Biochemist: The target is bacterial holo-[acyl-carrier-protein] synthase: MIFGIGTDIVRVGRMQEDLDRFGDRFSERILTSGELLDFRKNANKANFLARRFAAKEATVKAMGTGFRDGIQLHDIEVTHDAQGKPILAFHGRAQEFLQAKNIAVAHISLADEKDHAVAFVTLETN

The starting minibinder is: DKLGGYTKEQLETIGWQIYIVVHIEAERPLTPREPDEGAIRKLSERTGITEEQARDFLNKNIFN

Backbone model:
Amino acid sequence: MIFGIGTDIVRVGRMQEDLDRFGDRFSERILTSGELLDFRKNANKANFLARRFAAKEATVKAMGTGFRDGIQLHDIEVTHDAQGKPILAFHGRAQEFLQAKNIAVAHISLADEKDHAVAFVTLETN
Amino acid sequence: DKLGGYTKEQLETIGWQIYIVVHIEAERPLTPREPDEGAIRKLSERTGITEEQARDFLNKNIFN
């Protein structure tokens, strides 16, 4: 059963503005330590951040919570399977929320253009 | 416990998340030079500190 869906569209230029102003302080507030390893290898920093933020925002929209009640940007992590398909991992308060709601499966799709990134997330109860 | 029942680290986490979401999701462009009035109001509402305390905190700890 579908628990919720979420989508978010992010302007890459806005990520670039914050990255220029705050540097690592900004990226570290969005990205988990695992995501930072991938970020450091990626040549297109602002686009990378835009895709990851869109994923996290779409996820909390699908949860119906936003980043409230202790749910943090680091609680939602984008990883990849062996084929490079994006996979969501959950930590902290977000993980607790999923468990409390019996949300067993999360699906994500990411797309981007030069100036925008988009994420779509579906959450399913078992 | 430093301000409104929150540690500095807790307020930084809340403040950064509010700032990032407000700035990235705004309908019109904002600049990262100073805290947005919307971000100040949201920090105050979510933590119970005054808007003056929220503005001061954001300026000193994020927009420094």
């Amino acid at each position: 059963m579908i628990f919720g869906i979420g989508t978010d569209i992010v302007r890459v230029g806005r990520m670039q503005e914050d990255l220029d102003r705050f540097g690592d302080r900004f990226s570290e507030r969005i990205l988990t330590s695992g995501e930072l390893l991938d970020f450091r290898k990626n040549a297109n920093k602002a686009n990378f951040l835009a895709r990851r933020f869109a994923a996290k925002e779409a996820t909390v929209k699908a949860m119906g919570t936003g980043f409230r009640d202790g749910i943090q940007l680091h609680d939602i992590e984008v990883t990849h399977d062996a084929q490079g398909k994006p996979i969501l991992a959950f930590h902290g308060r977000a993980q607790e929320f999923l468990q409390a709601k019996n949300i067993a499966v999360a699906h994500i799709s990411l797309a981007d253009e030069k100036d925008h990134a988009v994420a779509f997330v579906t959450l399913e109860t078992n | 416990d430093k301000l409104g029942g929150y540690t500095k680290e807790q307020l930084e986490t809340i403040g950064w998340q509010i700032y990032i979401v407000v700035h990235i999701e705004a309908e019109r462009p904002l600049t990262p030079r100073e805290p947005d009035e919307g971000a100040i109001r949201k920090l105050s509402e979510r933590t119970g500190i005054t808007e003056e305390q929220a503005r001061d905190f954001l300026n000193k700890n994020i927009f420094n």

Structural biologist: Every structure and binding outcome here is predicted from a modeled interface, not measured.

Biochemist: What does Val21→Ile do, in the binder's first helix?

Structural biologist: It is strongly disfavored by the calculation. Val21 rests against target Phe53 and Phe67, whereas the variant has no reliable placement. The extra carbon may be hard to accommodate. The starting design remains our reference, the best so far.

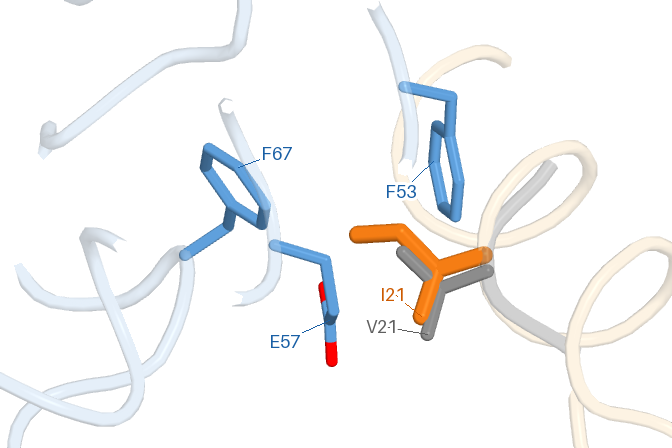
Val21→Ile, with the old side chain gray, the new one orange, and target Phe53, Glu57 and Phe67 blue. Throughout, dashed lines are the polar contacts of just the one model drawn; the discussion ignores those that don't recur across predictions.

Biochemist: And Glu25→Gln, at the end of that helix?

Structural biologist: Predicted affinity falls. Glu25 touches target Phe53 and lies near the like charges of Asp8 and Glu57. Glutamine removes that repulsion and hydrogen-bonds to Asp8, but the Phe53 contact goes. So do backbone hydrogen bonds from binder His23 and Ile24 to target Arg14, and from binder Phe63 to target Arg21. Those losses probably outweigh the gain.

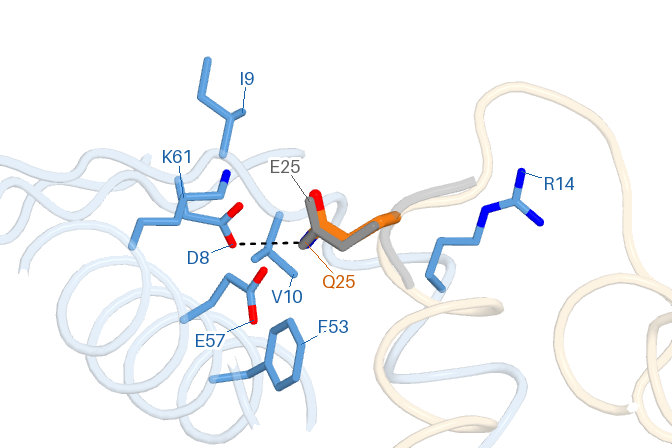
Glu25→Gln with target Asp8, Arg14, Phe53 and Glu57.

Biochemist: What about Pro32→Asp, in the second helix?

Structural biologist: It is predicted to weaken binding greatly. Proline lies against target Arg21 and Phe22, with a backbone hydrogen bond to Arg21. The variant yields no trustworthy complex, so I can only infer that a short, acidic side chain replaces that packing poorly.

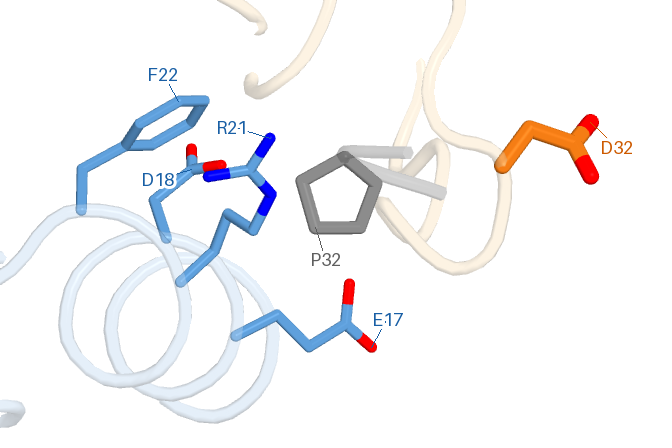
Pro32→Asp, overlaid on the earlier pose, with target Glu17, Asp18, Arg21 and Phe22.

Biochemist: How does Trp16→Gln fare, in the first helix?

Structural biologist: It is a far poorer predicted binder. Tryptophan spreads across target Phe22, Arg25, Phe26 and Arg29. The smaller, polar glutamine probably cannot cover that surface, though its own contacts are uncertain.

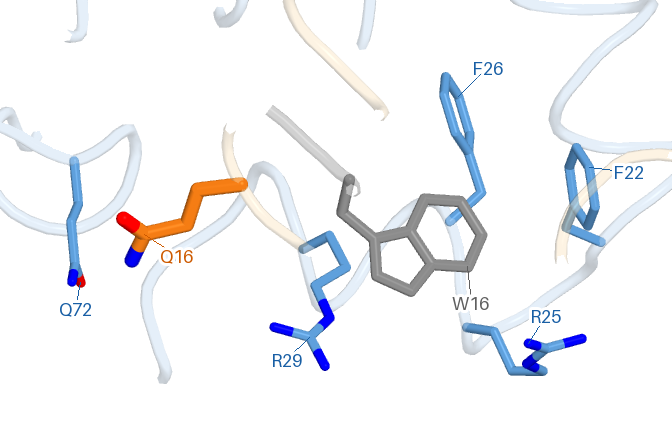
Trp16→Gln, overlaid on the earlier pose, with target Phe22, Arg25, Phe26 and Arg29.

Biochemist: And Tyr19→Trp, one turn along?

Structural biologist: Predicted affinity falls sharply, with no dependable bound arrangement. Tyrosine sits against target Asp18 and Phe22 and hydrogen-bonds to Asp18. Tryptophan is bulkier and lacks the hydroxyl, and either difference could matter.

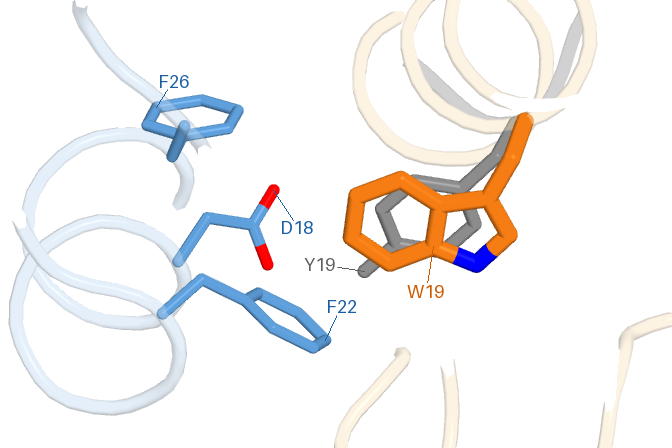
Tyr19→Trp with target Asp18, Phe22 and Phe26.

Biochemist: What happens with Ile24→Phe, in the same helix?

Structural biologist: The calculation heavily disfavors it. Isoleucine nestles among target Val10, Arg14, Met15 and Phe53, while its backbone hydrogen-bonds to Arg14. The variant cannot be placed reliably, which suggests that a rigid ring is a poor fit here despite being hydrophobic.

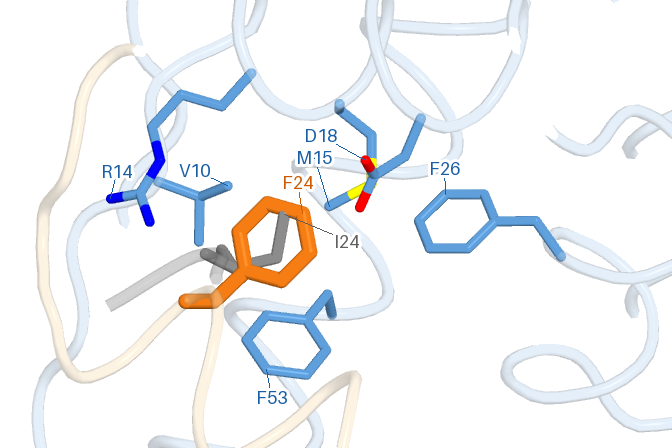
Ile24→Phe with target Val10, Arg14, Met15 and Phe53.

Biochemist: And Thr13→Asn, earlier in that helix?

Structural biologist: That mutation is predicted to impair binding severely. Threonine hydrogen-bonds to target Arg29. Asparagine could in principle do likewise, but there is no credible model of its contacts, so the size of the loss is unexplained.

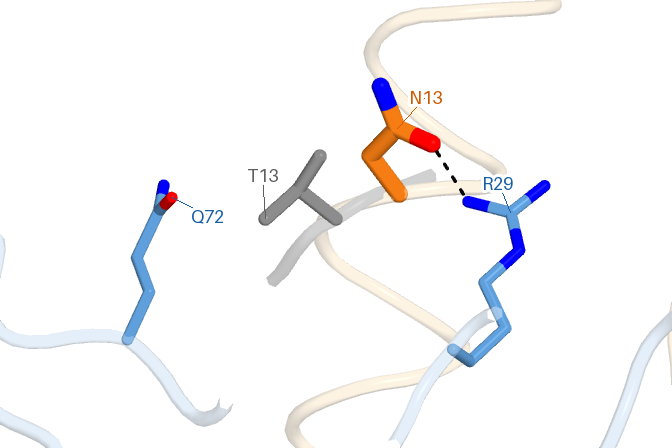
Thr13→Asn with target Arg29 and Gln72.

Biochemist: What of Ala26→Gln, in the loop after the first helix?

Structural biologist: It gives a much poorer predicted binder, of uncertain placement. Alanine hydrogen-bonds to target Arg14 through its backbone. Glutamine has the same backbone groups, so perhaps its longer side chain disturbs how the loop sits.

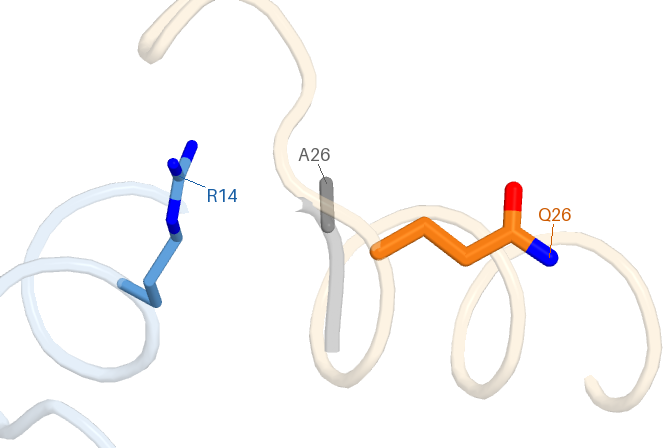
Ala26→Gln with target Arg14.

Biochemist: How does Pro32→Arg fare, in the second helix?

Structural biologist: It is predicted to strengthen binding and becomes the reference. Arginine keeps the packing and backbone hydrogen bond with target Arg21, gives up Phe22, and forms salt bridges with Glu17 and Asp18, also lying against Glu17. Its length and positive charge plausibly suit that acidic patch. Elsewhere, binder Glu27 gains a backbone hydrogen bond to target Arg14, while binder Thr13 loses its bond to target Arg29 and binder Trp16 loses contact with target Arg25 and Phe26.

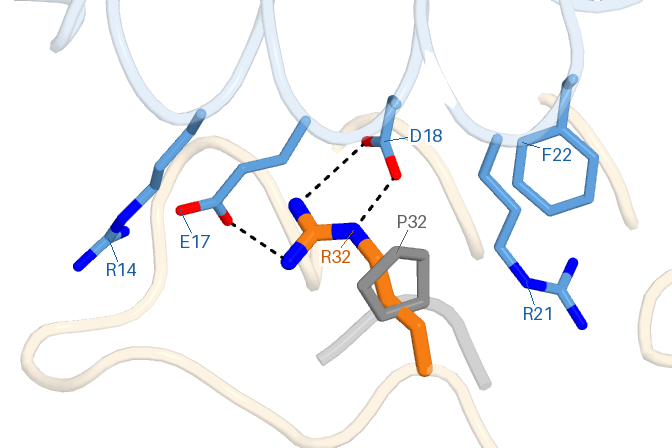
Pro32→Arg with target Glu17, Asp18, Arg21 and Phe22.

Biochemist: With Arg32 carried forward, what does Val21→Ile + Arg33→Lys do?

Structural biologist: Predicted affinity falls steeply. Ile21 meets target Phe53 and Phe67, as valine does. In the second helix, Arg33 has no consistent target contact, and lysine only grazes target Arg21. Binder Trp16 regains target Arg25. These contacts don't explain the loss, and this trial alone cannot separate the mutations.

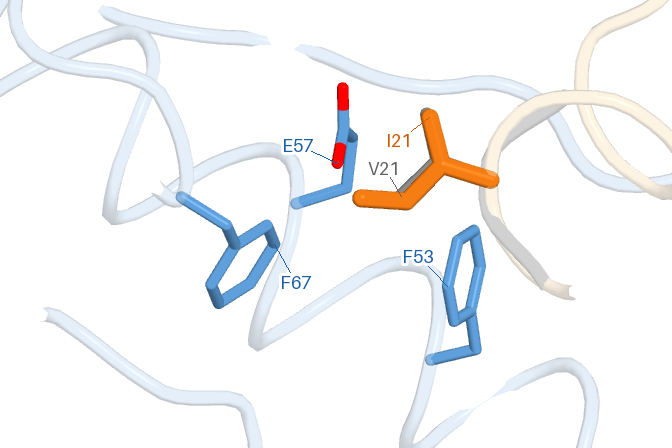
Val21→Ile, from Val21→Ile + Arg33→Lys, with target Phe53, Glu57 and Phe67.

Biochemist: And Val21→Ile by itself on this reference?

Structural biologist: It is disfavored by the calculation, though less than the pair. Both side chains touch target Phe53 and Phe67, leaving the cause unclear. The comparison suggests that Arg33→Lys adds a penalty when Ile21 is present.

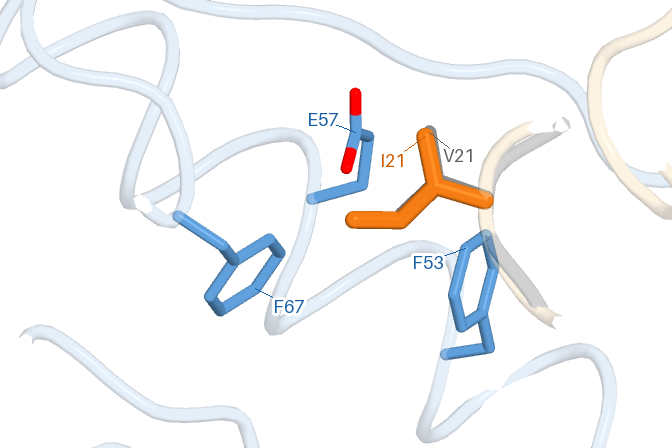
Val21→Ile with target Phe53, Glu57 and Phe67.

Biochemist: What about Thr13→Asp + Arg46→Lys, in the first and second helices?

Structural biologist: Together they are predicted to weaken binding drastically. In the reference, Thr13 touches target Gln72, while Arg46 lies along target Arg68 and hydrogen-bonds to the backbone of Phe67. The variant has no convincing bound structure. Aspartate adds a charge and lysine lacks arginine's flat guanidinium group, so either could be responsible.

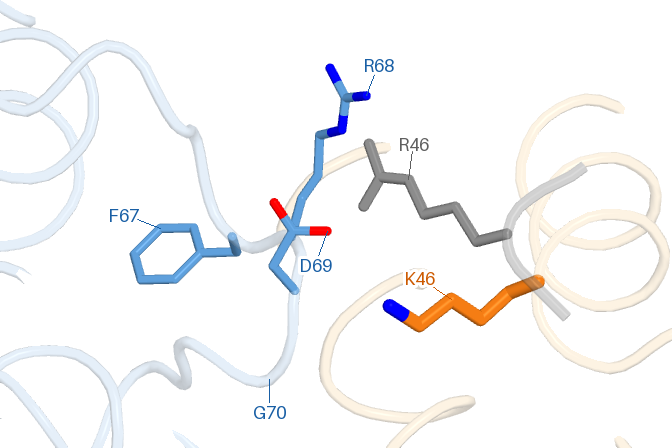
Arg46→Lys with target Phe67, Arg68, Asp69 and Gly70.

Biochemist: What does Arg32→Ser do?

Structural biologist: It makes a far poorer predicted binder, whose position on the target is unresolved. Serine is short and neutral, so it presumably forfeits arginine's salt bridges to target Glu17 and Asp18 without restoring proline's packing.

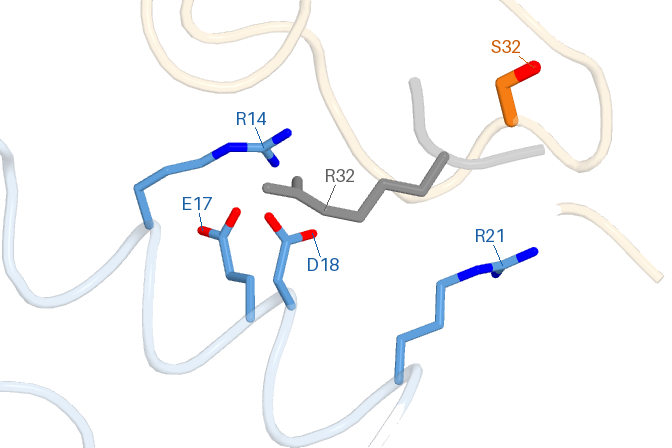
Arg32→Ser with target Arg14, Glu17, Asp18 and Arg21.

Biochemist: And Glu12→Arg + Arg32→Thr?

Structural biologist: The calculation strongly disfavors the pair and leaves the new contacts unknown. Glu12, in the first helix, forms a salt bridge with target Arg29, which arginine could turn into repulsion. Threonine cannot reproduce Arg32's salt bridges to target Glu17 and Asp18. Neither mutation can be singled out.

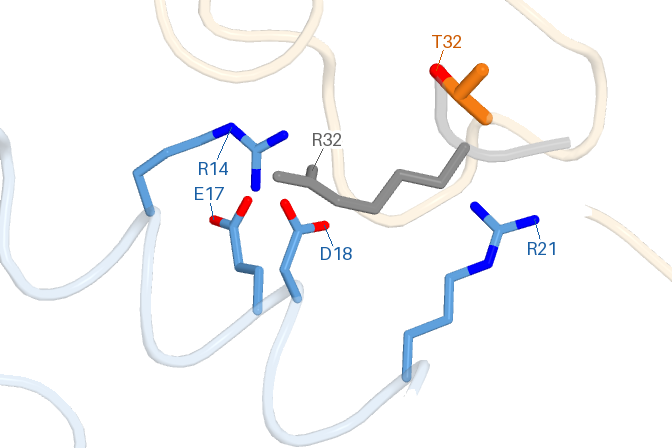
Arg32→Thr with target Arg14, Glu17, Asp18 and Arg21.

Biochemist: How about Arg32→Glu?

Structural biologist: It is predicted to impair binding greatly, and no reliable complex emerges. Glutamate would put negative charge where arginine pairs with target Glu17 and Asp18. Repulsion is a reasonable inference and would also fit the aspartate trial.

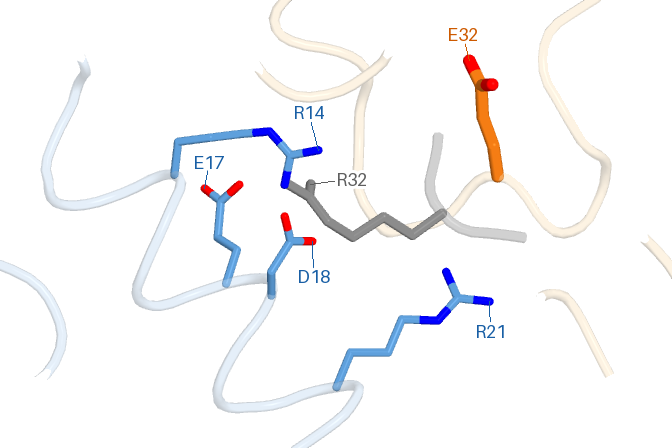
Arg32→Glu with target Arg14, Glu17, Asp18 and Arg21.

Biochemist: What happens with Val21→Ile + Pro35→Ala?

Structural biologist: Predicted affinity rises greatly, and this becomes the reference. Ile21 keeps valine's contacts with target Phe53 and Phe67, and neither proline nor alanine at binder position 35 steadily touches the target. Elsewhere, binder Trp16 regains target Arg25, binder Tyr19 gains a hydrogen bond to target Arg21, and binder His23 settles against target Arg14. Binder Glu27 loses its backbone bond to Arg14, and binder Arg32 loses its packing and salt bridge with target Glu17.

Since Val21→Ile alone is disfavored on the same reference, Pro35→Ala makes the difference when Ile21 is present. Replacing proline may let the second helix relax and reseat the binder, but Pro35→Ala is untested alone.

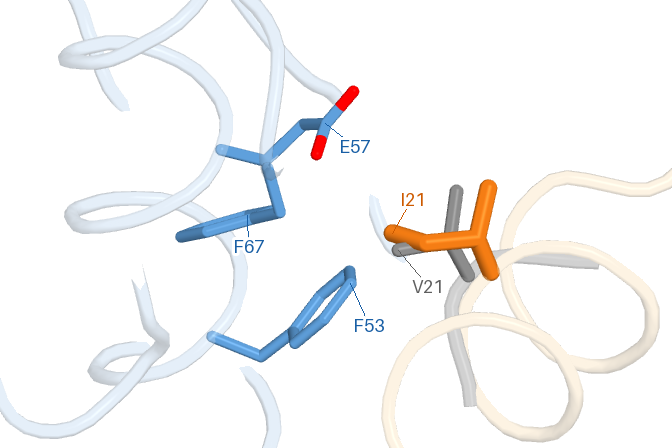
Val21→Ile, from Val21→Ile + Pro35→Ala, with target Phe53, Glu57 and Phe67.

Biochemist: Which design is best overall?

Structural biologist: The one carrying Val21→Ile + Pro32→Arg + Pro35→Ala, a far better predicted binder than the start: DKLGGYTKEQLETIGWQIYIIVHIEAERPLTRREADEGAIRKLSERTGITEEQARDFLNKNIFN

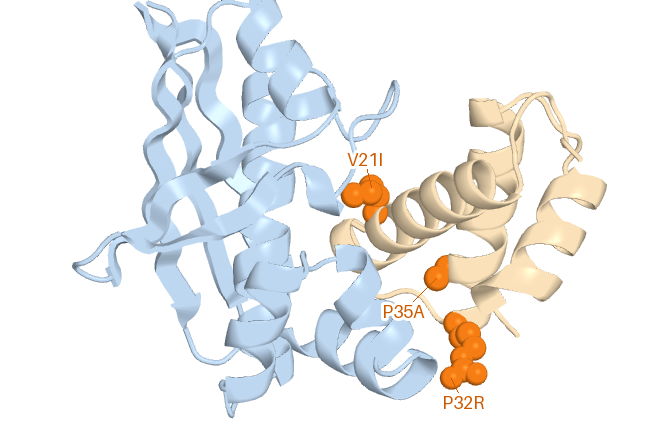
The final complex, with the target pale blue, the binder pale orange, and binder Ile21, Arg32 and Ala35 as orange spheres.

Biochemist: So what does this target want from a binder?

Structural biologist: The predictions favor a first helix with a closely fitted hydrophobic face. Binder Ile20, Ile21 and Ile24 gather around target Phe53, while the aromatic Trp16 and Tyr19 cover target Phe22. Hydrogen bonds border that face, from binder Thr13 to target Arg29, binder Gln17 to the target backbone at Ile71 and Leu73, and binder Tyr19 and His23 to target Asp18. The following loop offers its backbone to target Arg14, and the third helix does likewise for target Arg25.

In the second helix, the predictions favor arginine at position 32, although in the final model it rests against target Arg21 without its earlier salt bridges, so those may not be its whole value. Binder Asp36 pairs with that same Arg21. Binder Ala35 and Ile21 are favored together, and Ile21 is disfavored in every trial without Ala35.

The predictions argue against greater bulk at binder positions 19, 24 and 26, glutamine at 16, asparagine at 13, and acidic or small polar residues at 32. They also favor keeping Glu25 over glutamine, despite its acidic neighbors on the target.